Designing a nanobody against the VAC14 homolog

A glutamate stood out at this site on the protein VAC14 homolog, a negative charge beside a helical surface rich in leucine, isoleucine, alanine and aromatic side chains. The binder was a nanobody of 116 residues. All structures and outcomes described here were predicted by computation, and none was checked in the laboratory.

Target sequence: MSDKDYSPLSSACVRALSDKLYDKRKAAALEIEKMVKDFAAVNNQEQISRLIRVLEEFAMSHNPHTRKGGLIGLAAVAIGLGTRVWHSLFC

Starting nanobody: QVQLQESGGGLVQAGGSLRLSCVASGRDVSILYTVWFRQAPGKERKFVAAISGDATVYAESVKGRFTISRDNAKNTVHLQMNSLKPEDTAVYYCHSKPFGRGEHYWGKGTQVTVSS

In silico complex, binder last:
Amino acid sequence: MSDKDYSPLSSACVRALSDKLYDKRKAAALEIEKMVKDFAAVNNQEQISRLIRVLEEFAMSHNPHTRKGGLIGLAAVAIGLGTRVWHSLFC
Amino acid sequence: QVQLQESGGGLVQAGGSLRLSCVASGRDVSILYTVWFRQAPGKERKFVAAISGDATVYAESVKGRFTISRDNAKNTVHLQMNSLKPEDTAVYYCHSKPFGRGEHYWGKGTQVTVSS
Repeated sequence: MSDKDYSPLSSACVRALSDKLYDKRKAAALEIEKMVKDFAAVNNQEQISRLIRVLEEFAMSHNPHTRKGGLIGLAAVAIGLGTRVWHSLFC
Repeated sequence: QVQLQESGGGLVQAGGSLRLSCVASGRDVSILYTVWFRQAPGKERKFVAAISGDATVYAESVKGRFTISRDNAKNTVHLQMNSLKPEDTAVYYCHSKPFGRGEHYWGKGTQVTVSS
């Protein structure tokens, strides 16, 4: 059992996503894009929804790097899914 | 209920500029993030840019040409589009997620047409 359940994100990905350096946050976002494409390929809507909730939590953080990480992560999900799937998750 | 209204679209020659606005009307709510999407004729709707607080993200195809911003009123998000190309021709939609409640808000879209 993990101390902090940000599943499906690994703790390494969470750290990179919150990094002060844009290049590290961008690399984490590219991993998220790939991850969400893999989830979509097997129709794993539960993991996609869980991922979005985690990233929205990051976007609410008082830490500015974490906020940026949350937003770039959400963008990566939207890019990876395409907006048709993104839209259907929120209708 | 909050409704989003896009405006600022139109016809412009390649190389020109347009400034889109997304105005939230109705009850005053705090917005967590706003995303612009666009849909070209016969194509899927695609991500363009997003803003949350002072954080911004752009699709690769628009980086350096488009700027997303939020004005002082907090209820208006702008998309400044410079160096426009025919490939930017699309209906542009805004999408906002408020703090707290899980409801998402969508605009009806504004047409941008870029002629060569």

Residues are numbered sequentially along each chain, not by an antibody scheme. The glutamate was the target's Glu56, and at the start it formed a hydrogen bond with the binder's Tyr33 in CDR1. The binder's CDR2 lay over the target's Leu71, while CDR3 reached Met60 and Phe90. The framework took part too, with Phe37 against the target's Ala78 and Trp86, and Phe47 against Ala75 and Ile79. Each step mutated the best design so far, called the reference, and was compared with it.

Step 1 was H104A, and computed binding went down sharply. The binder's His104, in CDR3, had rested against the target's Phe90, and with alanine there the model could not place the nanobody reliably. A methyl group offers a phenylalanine ring much less surface than an imidazole does, which may explain the loss. The starting design remained the reference.

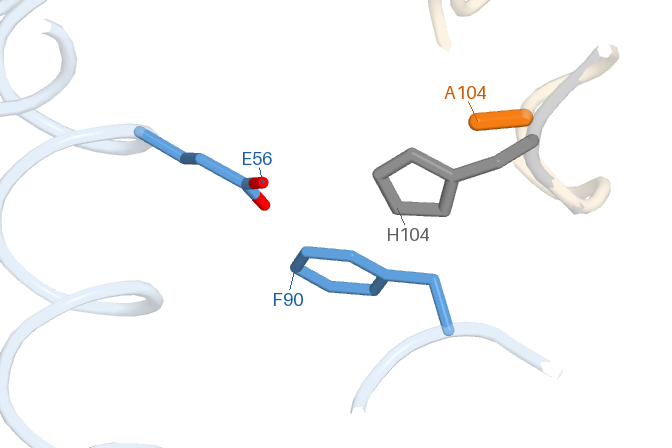
H104A, overlaid on the earlier pose near the target's Glu56 and Phe90, with the old side chain gray, the new one orange and target residues blue. These views use one predicted model apiece and draw its polar contacts as dashes; a bond that most other predictions lack is treated as absent in the text.

Step 2 combined Y33M+I51L+S52Y, and computed binding fell a long way. The binder's Tyr33 had touched the target's Leu74 as well as bonding to Glu56. In CDR2, Ser52 had lain against the target's Leu71, which Ile51 only grazed. Methionine lacks the hydroxyl for that hydrogen bond, and tyrosine needs far more room than serine. Either could have mattered, but the variant gave no dependable pose and the mutations could not be separated.

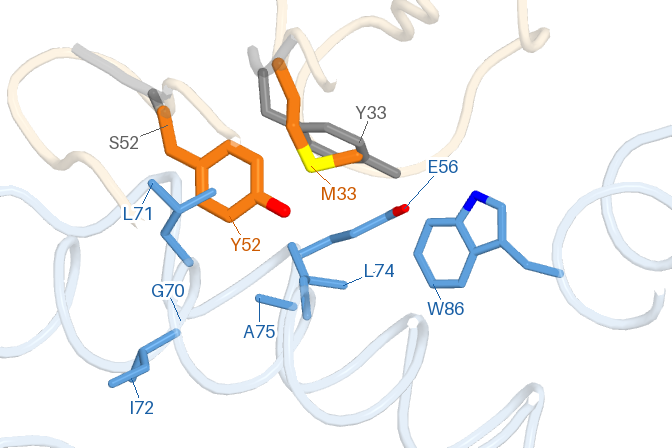
S52Y and Y33M on the earlier pose, with target residues including Glu56, Leu71 and Leu74.

In step 3, D54E sent computed binding steeply down. Asp54 in the binder's CDR2 had formed a salt bridge with the target's Arg67. Glutamate keeps the charge and adds only a methylene, yet no convincing complex emerged. The position may have depended on the short reach of aspartate, either to meet the arginine or to shape the loop.

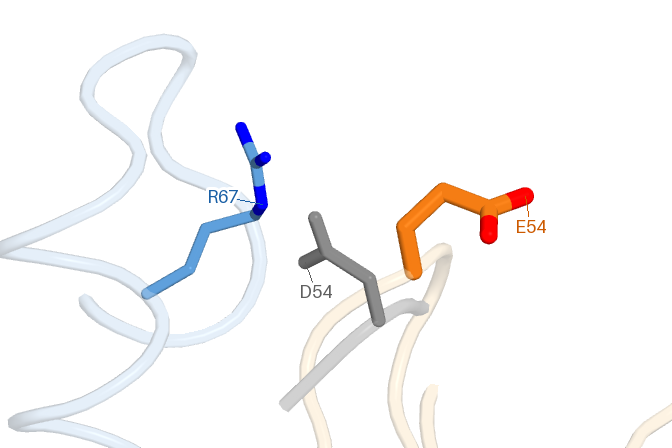
D54E beside the target's Arg67.

Step 4, A50K, also lowered computed binding greatly. The binder's Ala50, in CDR2, had sat against the target's Leu71, whereas the lysine variant had no trustworthy placement. A long, charged side chain probably found neither room nor a polar partner on this hydrophobic patch.

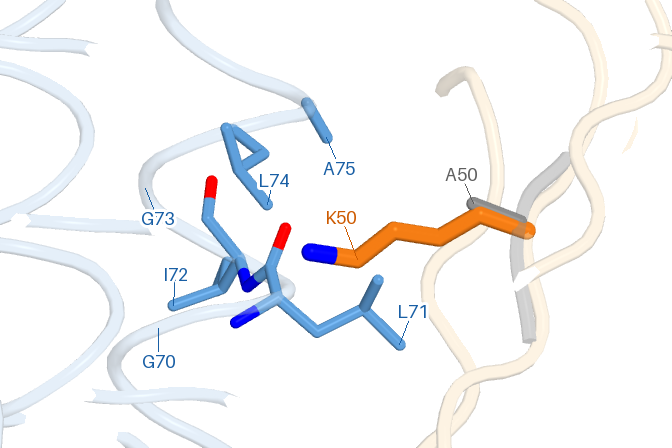
A50K on the earlier pose, beside the target's Leu71, Leu74, Ala75 and their neighbors.

With A55S in step 5, computed binding went down. Position 55 in the binder's CDR2 touched the target's Lys68 both before and after, and the framework's Phe47 even picked up the target's Ala78. These contacts did not account for the decline, and the alanine was kept.

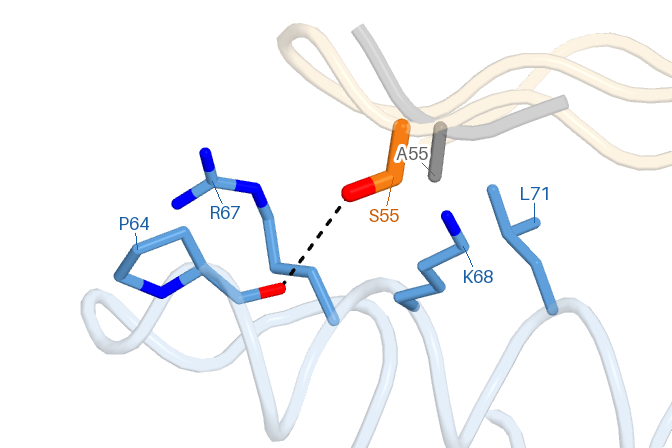
A55S with the target's Pro64, Arg67, Lys68 and Leu71.

Step 6 introduced V57I, and computed binding declined. Val57 of the binder's CDR2 had leaned on the target's Leu71 and Ile72. Isoleucine held on to both and reached Ala75, while the binder's His95 gained a hydrogen bond to the target's Trp86. The extra bulk may have fitted awkwardly, although the contacts showed no such cost. A longer list of contacts did not guarantee a better prediction.

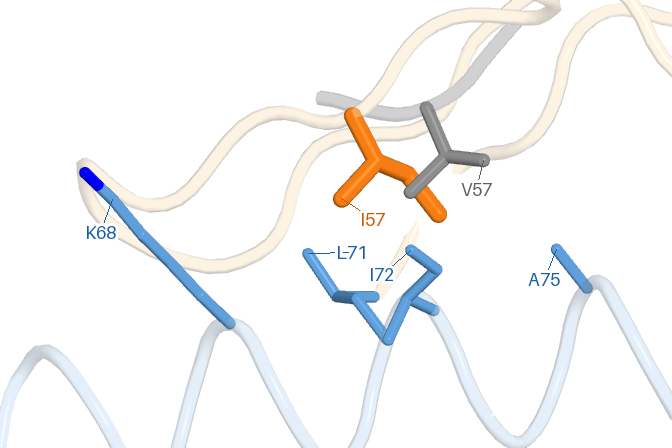
V57I with the target's Lys68, Leu71, Ile72 and Ala75.

Step 7 was H95W, and computed binding went up. His95, at the base of the binder's CDR3, had only brushed the target's Trp86 and Phe90. Tryptophan packed against both, plausibly because its broad indole filled space that the smaller ring left open.

The pose shifted as well. The binder's Lys97 now formed a salt bridge with the target's Glu56, the backbone of Gly100 made a hydrogen bond to the same glutamate, and Phe99 reached Ala59. In exchange, the binder's Leu32 left Met60 and its Trp106 left Trp86. A single mutation had thus reorganized much of the CDR3 interface, and this design became the reference.

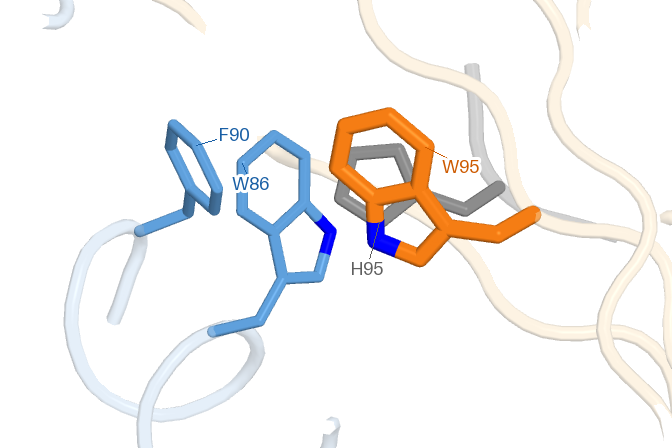
H95W with the target's Trp86 and Phe90.

At step 8, K97R brought computed binding far down. The binder's Lys97 had been pairing with the target's Glu56 while also lying against Phe90. Arginine kept the salt bridge but lost the ring contact, and the nanobody moved. Its Ala50 and Val57 came off the target's Leu71 and its Phe99 came off Ala59, though Arg45 regained a backbone hydrogen bond to Thr83. The bulkier guanidinium group seemed to satisfy the charge only at the expense of packing elsewhere, so lysine stayed.

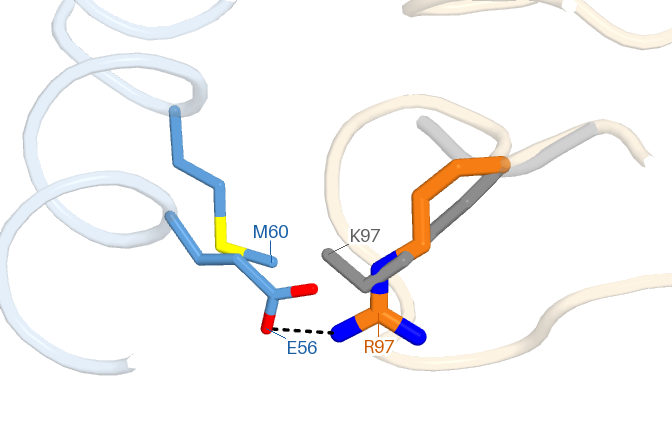
K97R near the target's Glu56 and Met60, with the old binder laid onto the new pose.

Computed binding dropped in step 9, with A50S+A55F+T56Y, all in the binder's CDR2. Ser50 merely skimmed the target's Leu71 and Ala75, where alanine had packed on Leu71. Phe55 spread from the target's Lys68 to Pro64 and Arg67, and position 56 stayed marginal to Leu71. Elsewhere, the binder's Tyr33 lost its hold on Glu56, hydrogen bond included, and met Leu71 instead, while Phe47 and Phe99 gained Ala78 and Leu74. The added packing apparently did not repay the losses, but no single mutation could be blamed.

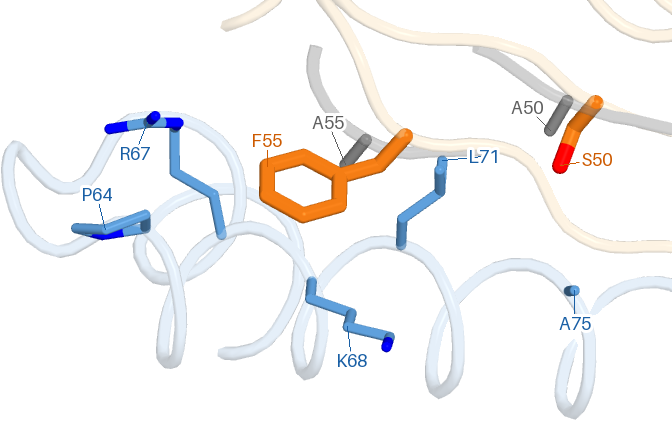
A55F and A50S with the target's Pro64, Arg67, Lys68, Leu71 and Ala75.

Step 10, A50M+K97Q+G100H, produced a large fall in computed binding. No reliable pose was found. Glutamine at the binder's position 97 removed the charge that had paired with the target's Glu56, and histidine replaced the glycine whose backbone had bonded to it. Methionine also put a long side chain where Ala50 had met the target's Leu71. Any of these could have contributed.

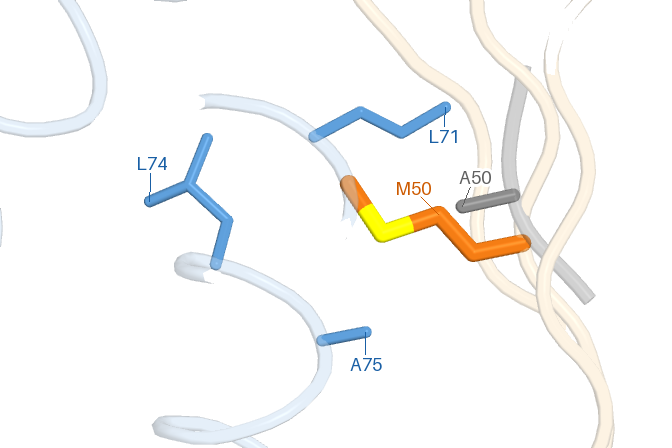
A50M with the target's Leu71, Leu74 and Ala75.

G102N came in step 11, and computed binding went down. Gly102 in the binder's CDR3 had made no lasting contact. Asparagine reached the target's Phe90, and the binder's Trp106 gained Thr83, so the contacts left the decline unexplained. The reference still carried H95W alone.

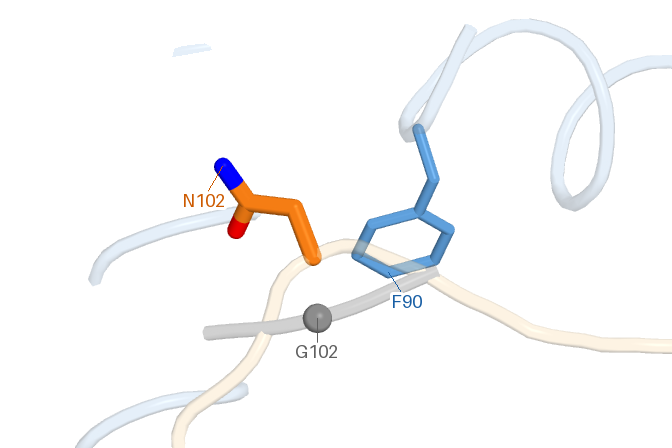
G102N near the target's Phe90, with the old binder laid onto the new pose.

In step 12, D54F+K97R+G100L drove computed binding down heavily. The binder's Asp54 had been the partner of the target's Arg67, and Lys97 and Gly100 had both engaged Glu56. The variant could not be placed with confidence. Phenylalanine cannot form a salt bridge, leucine restricts a backbone more than glycine does, and K97R had already been costly alone, so there were several possible causes.

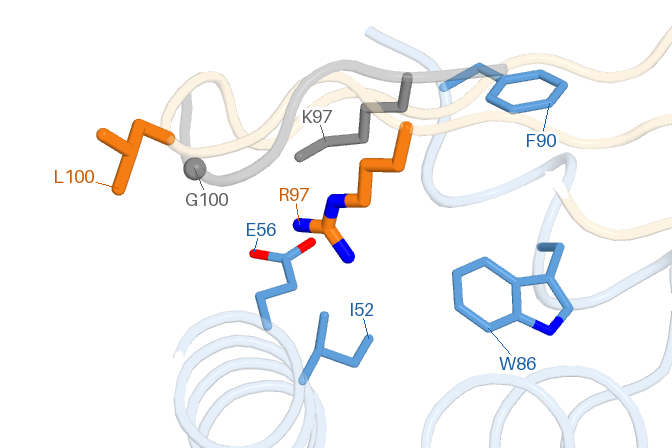
K97R and G100L with the target's Ile52, Glu56, Trp86 and Phe90.

Step 13 made G53A, and computed binding rose. Position 53 in the binder's CDR2 had no steady contact with the target as either residue. The new interaction lay elsewhere, a salt bridge from the framework's Glu44 to the target's Lys37. Alanine may have steadied the loop by narrowing its backbone choices, but the contacts offered no direct explanation. G53A joined H95W in the reference.

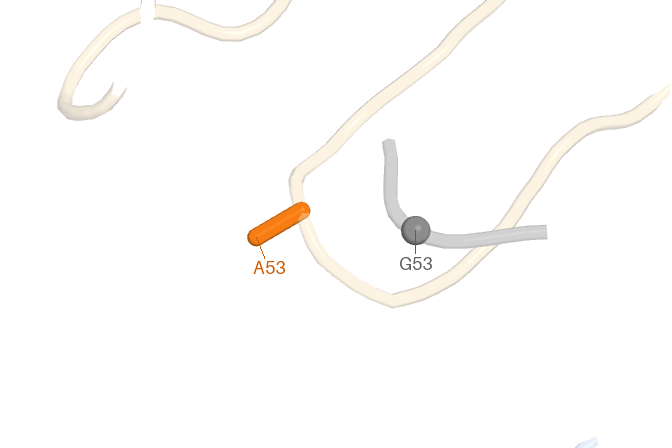
G53A, with no target residue close enough to be drawn.

With V29I+V57T+G102N in step 14, computed binding went up. The binder's residue 29, in CDR1, stayed clear of the target. Thr57, similar in size to valine but more polar, kept the target's Leu71 and Ile72 and gave up a contact that valine had by then made with Lys68. Residue 102 went from a faint touch on the target's Ser88 to faint touches on Leu89 and Phe90.

The pose moved again. The binder's Asp54 recovered its salt bridge to Arg67, Arg45 its backbone hydrogen bond to Thr83, and Phe47 its contact with Ile79, all of which had lapsed along the way. Its Val35 and Phe37 left the target's Ala75, and Phe37 also left Ile79. G102N had lowered computed binding on an earlier reference, so it may have been helped by its new context or simply outweighed. The gain belonged to the combination, which was carried forward whole.

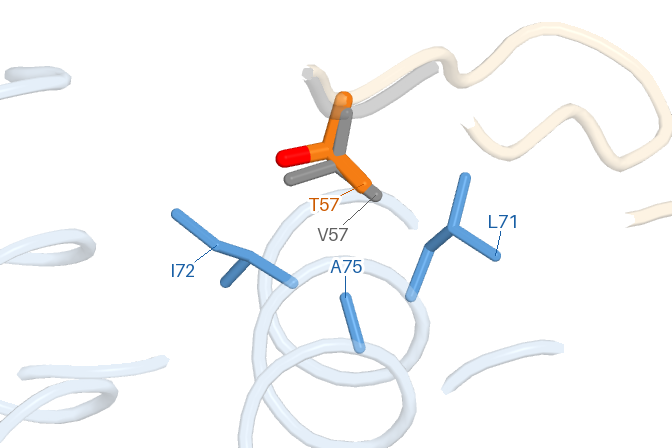
V57T with the target's Leu71, Ile72 and Ala75, the old binder laid onto the new pose.

Step 15 tried S52V+K97R+G100R, and computed binding fell sharply. The binder's Ser52 had been touching the target's Leu71, with Lys97 and Gly100 holding Glu56. Despite the extra positive charge near that glutamate, the variant had no credible pose. As in steps 8 and 12, arginine at position 97 accompanied a large loss, though here the other mutations may have shared in it.

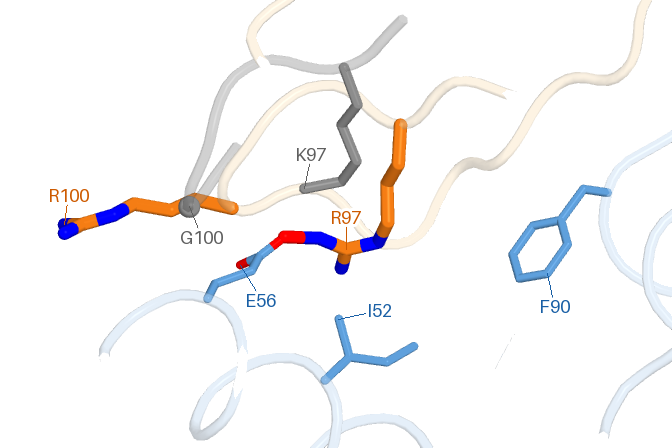
K97R and G100R with the target's Ile52, Glu56 and Phe90.

For W95F, step 16, computed binding went down by a wide margin. Phenylalanine in the binder's CDR3 still touched the target's Trp86 and Phe90, just as tryptophan had. However, the binder's Phe99 lost Glu56 and Ala59, and its Glu60 lost Lys26, while Leu32 moved onto Glu56, Ala59 and Met60. Taken with the original histidine, this suggested that an aromatic ring was not enough, and that the larger indole helped position the rest of the interface. Tryptophan was retained.

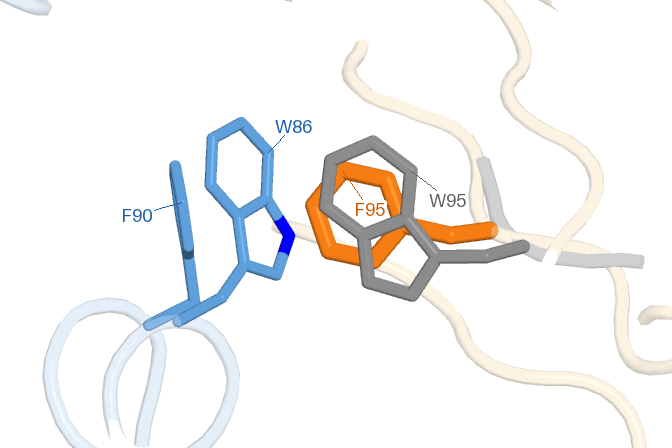
W95F with the target's Trp86 and Phe90.

Y33R, in step 17, cut computed binding severely. The binder's Tyr33 had offered a hydroxyl to the target's Glu56 and packed against both that residue and Leu74. Arginine could in principle pair with the glutamate, but no dependable complex was predicted. It was probably a poor substitute for the ring beside Leu74, and it added positive charge where the binder's Lys97 already supplied it.

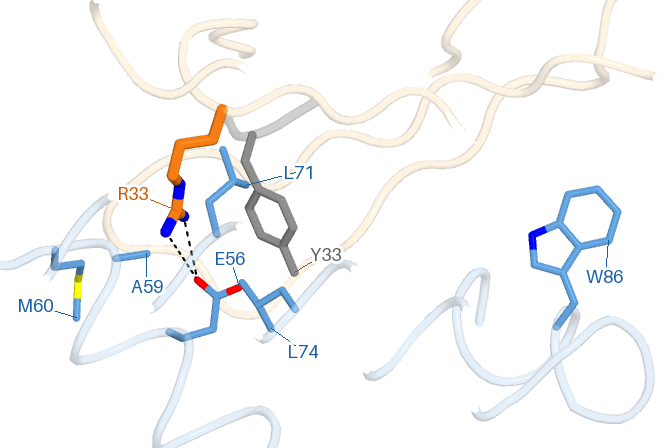
Y33R with target residues including Glu56, Leu74 and Trp86.

Step 18 was T57L+K97W+N102I, and computed binding went far down. The binder's Thr57 had rested on the target's Leu71 and Ile72, Lys97 had linked Glu56 and Phe90, and Asn102 had been peripheral. The more hydrophobic variant found no reliable pose. Losing the salt bridge and enlarging residue 57 were both plausible causes, and neither was isolated here.

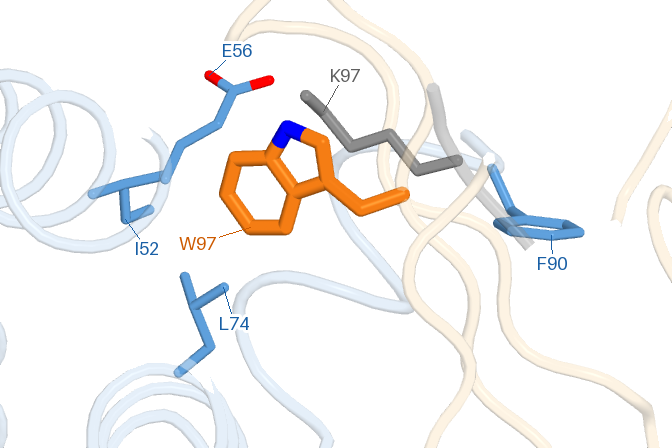
K97W with the target's Ile52, Glu56, Leu74 and Phe90.

The best design overall was the reference from step 14, which differed from the start by V29I+G53A+V57T+H95W+G102N. Its computed binding was far above that of the starting nanobody, and its interface was predicted with confidence.

Final nanobody: QVQLQESGGGLVQAGGSLRLSCVASGRDISILYTVWFRQAPGKERKFVAAISADATTYAESVKGRFTISRDNAKNTVHLQMNSLKPEDTAVYYCWSKPFGRNEHYWGKGTQVTVSS

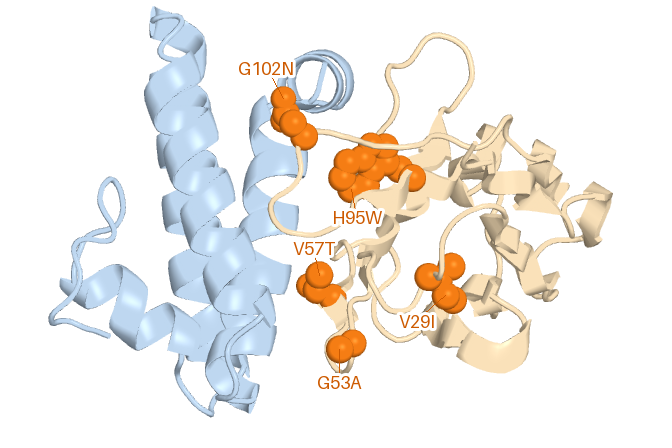
The whole final complex, with the target pale blue, the binder pale orange and the side chains that differ from the start as orange spheres.

The predictions favored a binder that surrounded the target's Glu56 with Tyr33, Lys97 and the backbone of Gly100, with Phe99 covering the neighboring Ala59 and Met60. At the target's aromatic patch they favored tryptophan at binder position 95, against Trp86 and Phe90, and histidine at 104, against His87 and Phe90. Along the target's Leu71 they favored compact side chains, namely Ala50, Ser52, Ala55 and Thr57, with Asp54 pairing with Arg67 and alanine at 53 away from the interface. The framework's Phe37, Arg45, Phe47, Glu60, Lys63 and Trp106 completed the modelled contact surface, though they were never varied.

The predictions argued against bulk or charge at binder position 50, larger hydrophobic residues at 57, smaller side chains at 95 or 104, and arginine at 33. They also disfavored the seemingly mild exchanges of lysine for arginine at 97 and aspartate for glutamate at 54. In these models, a side chain needed the right length and shape as well as the right charge.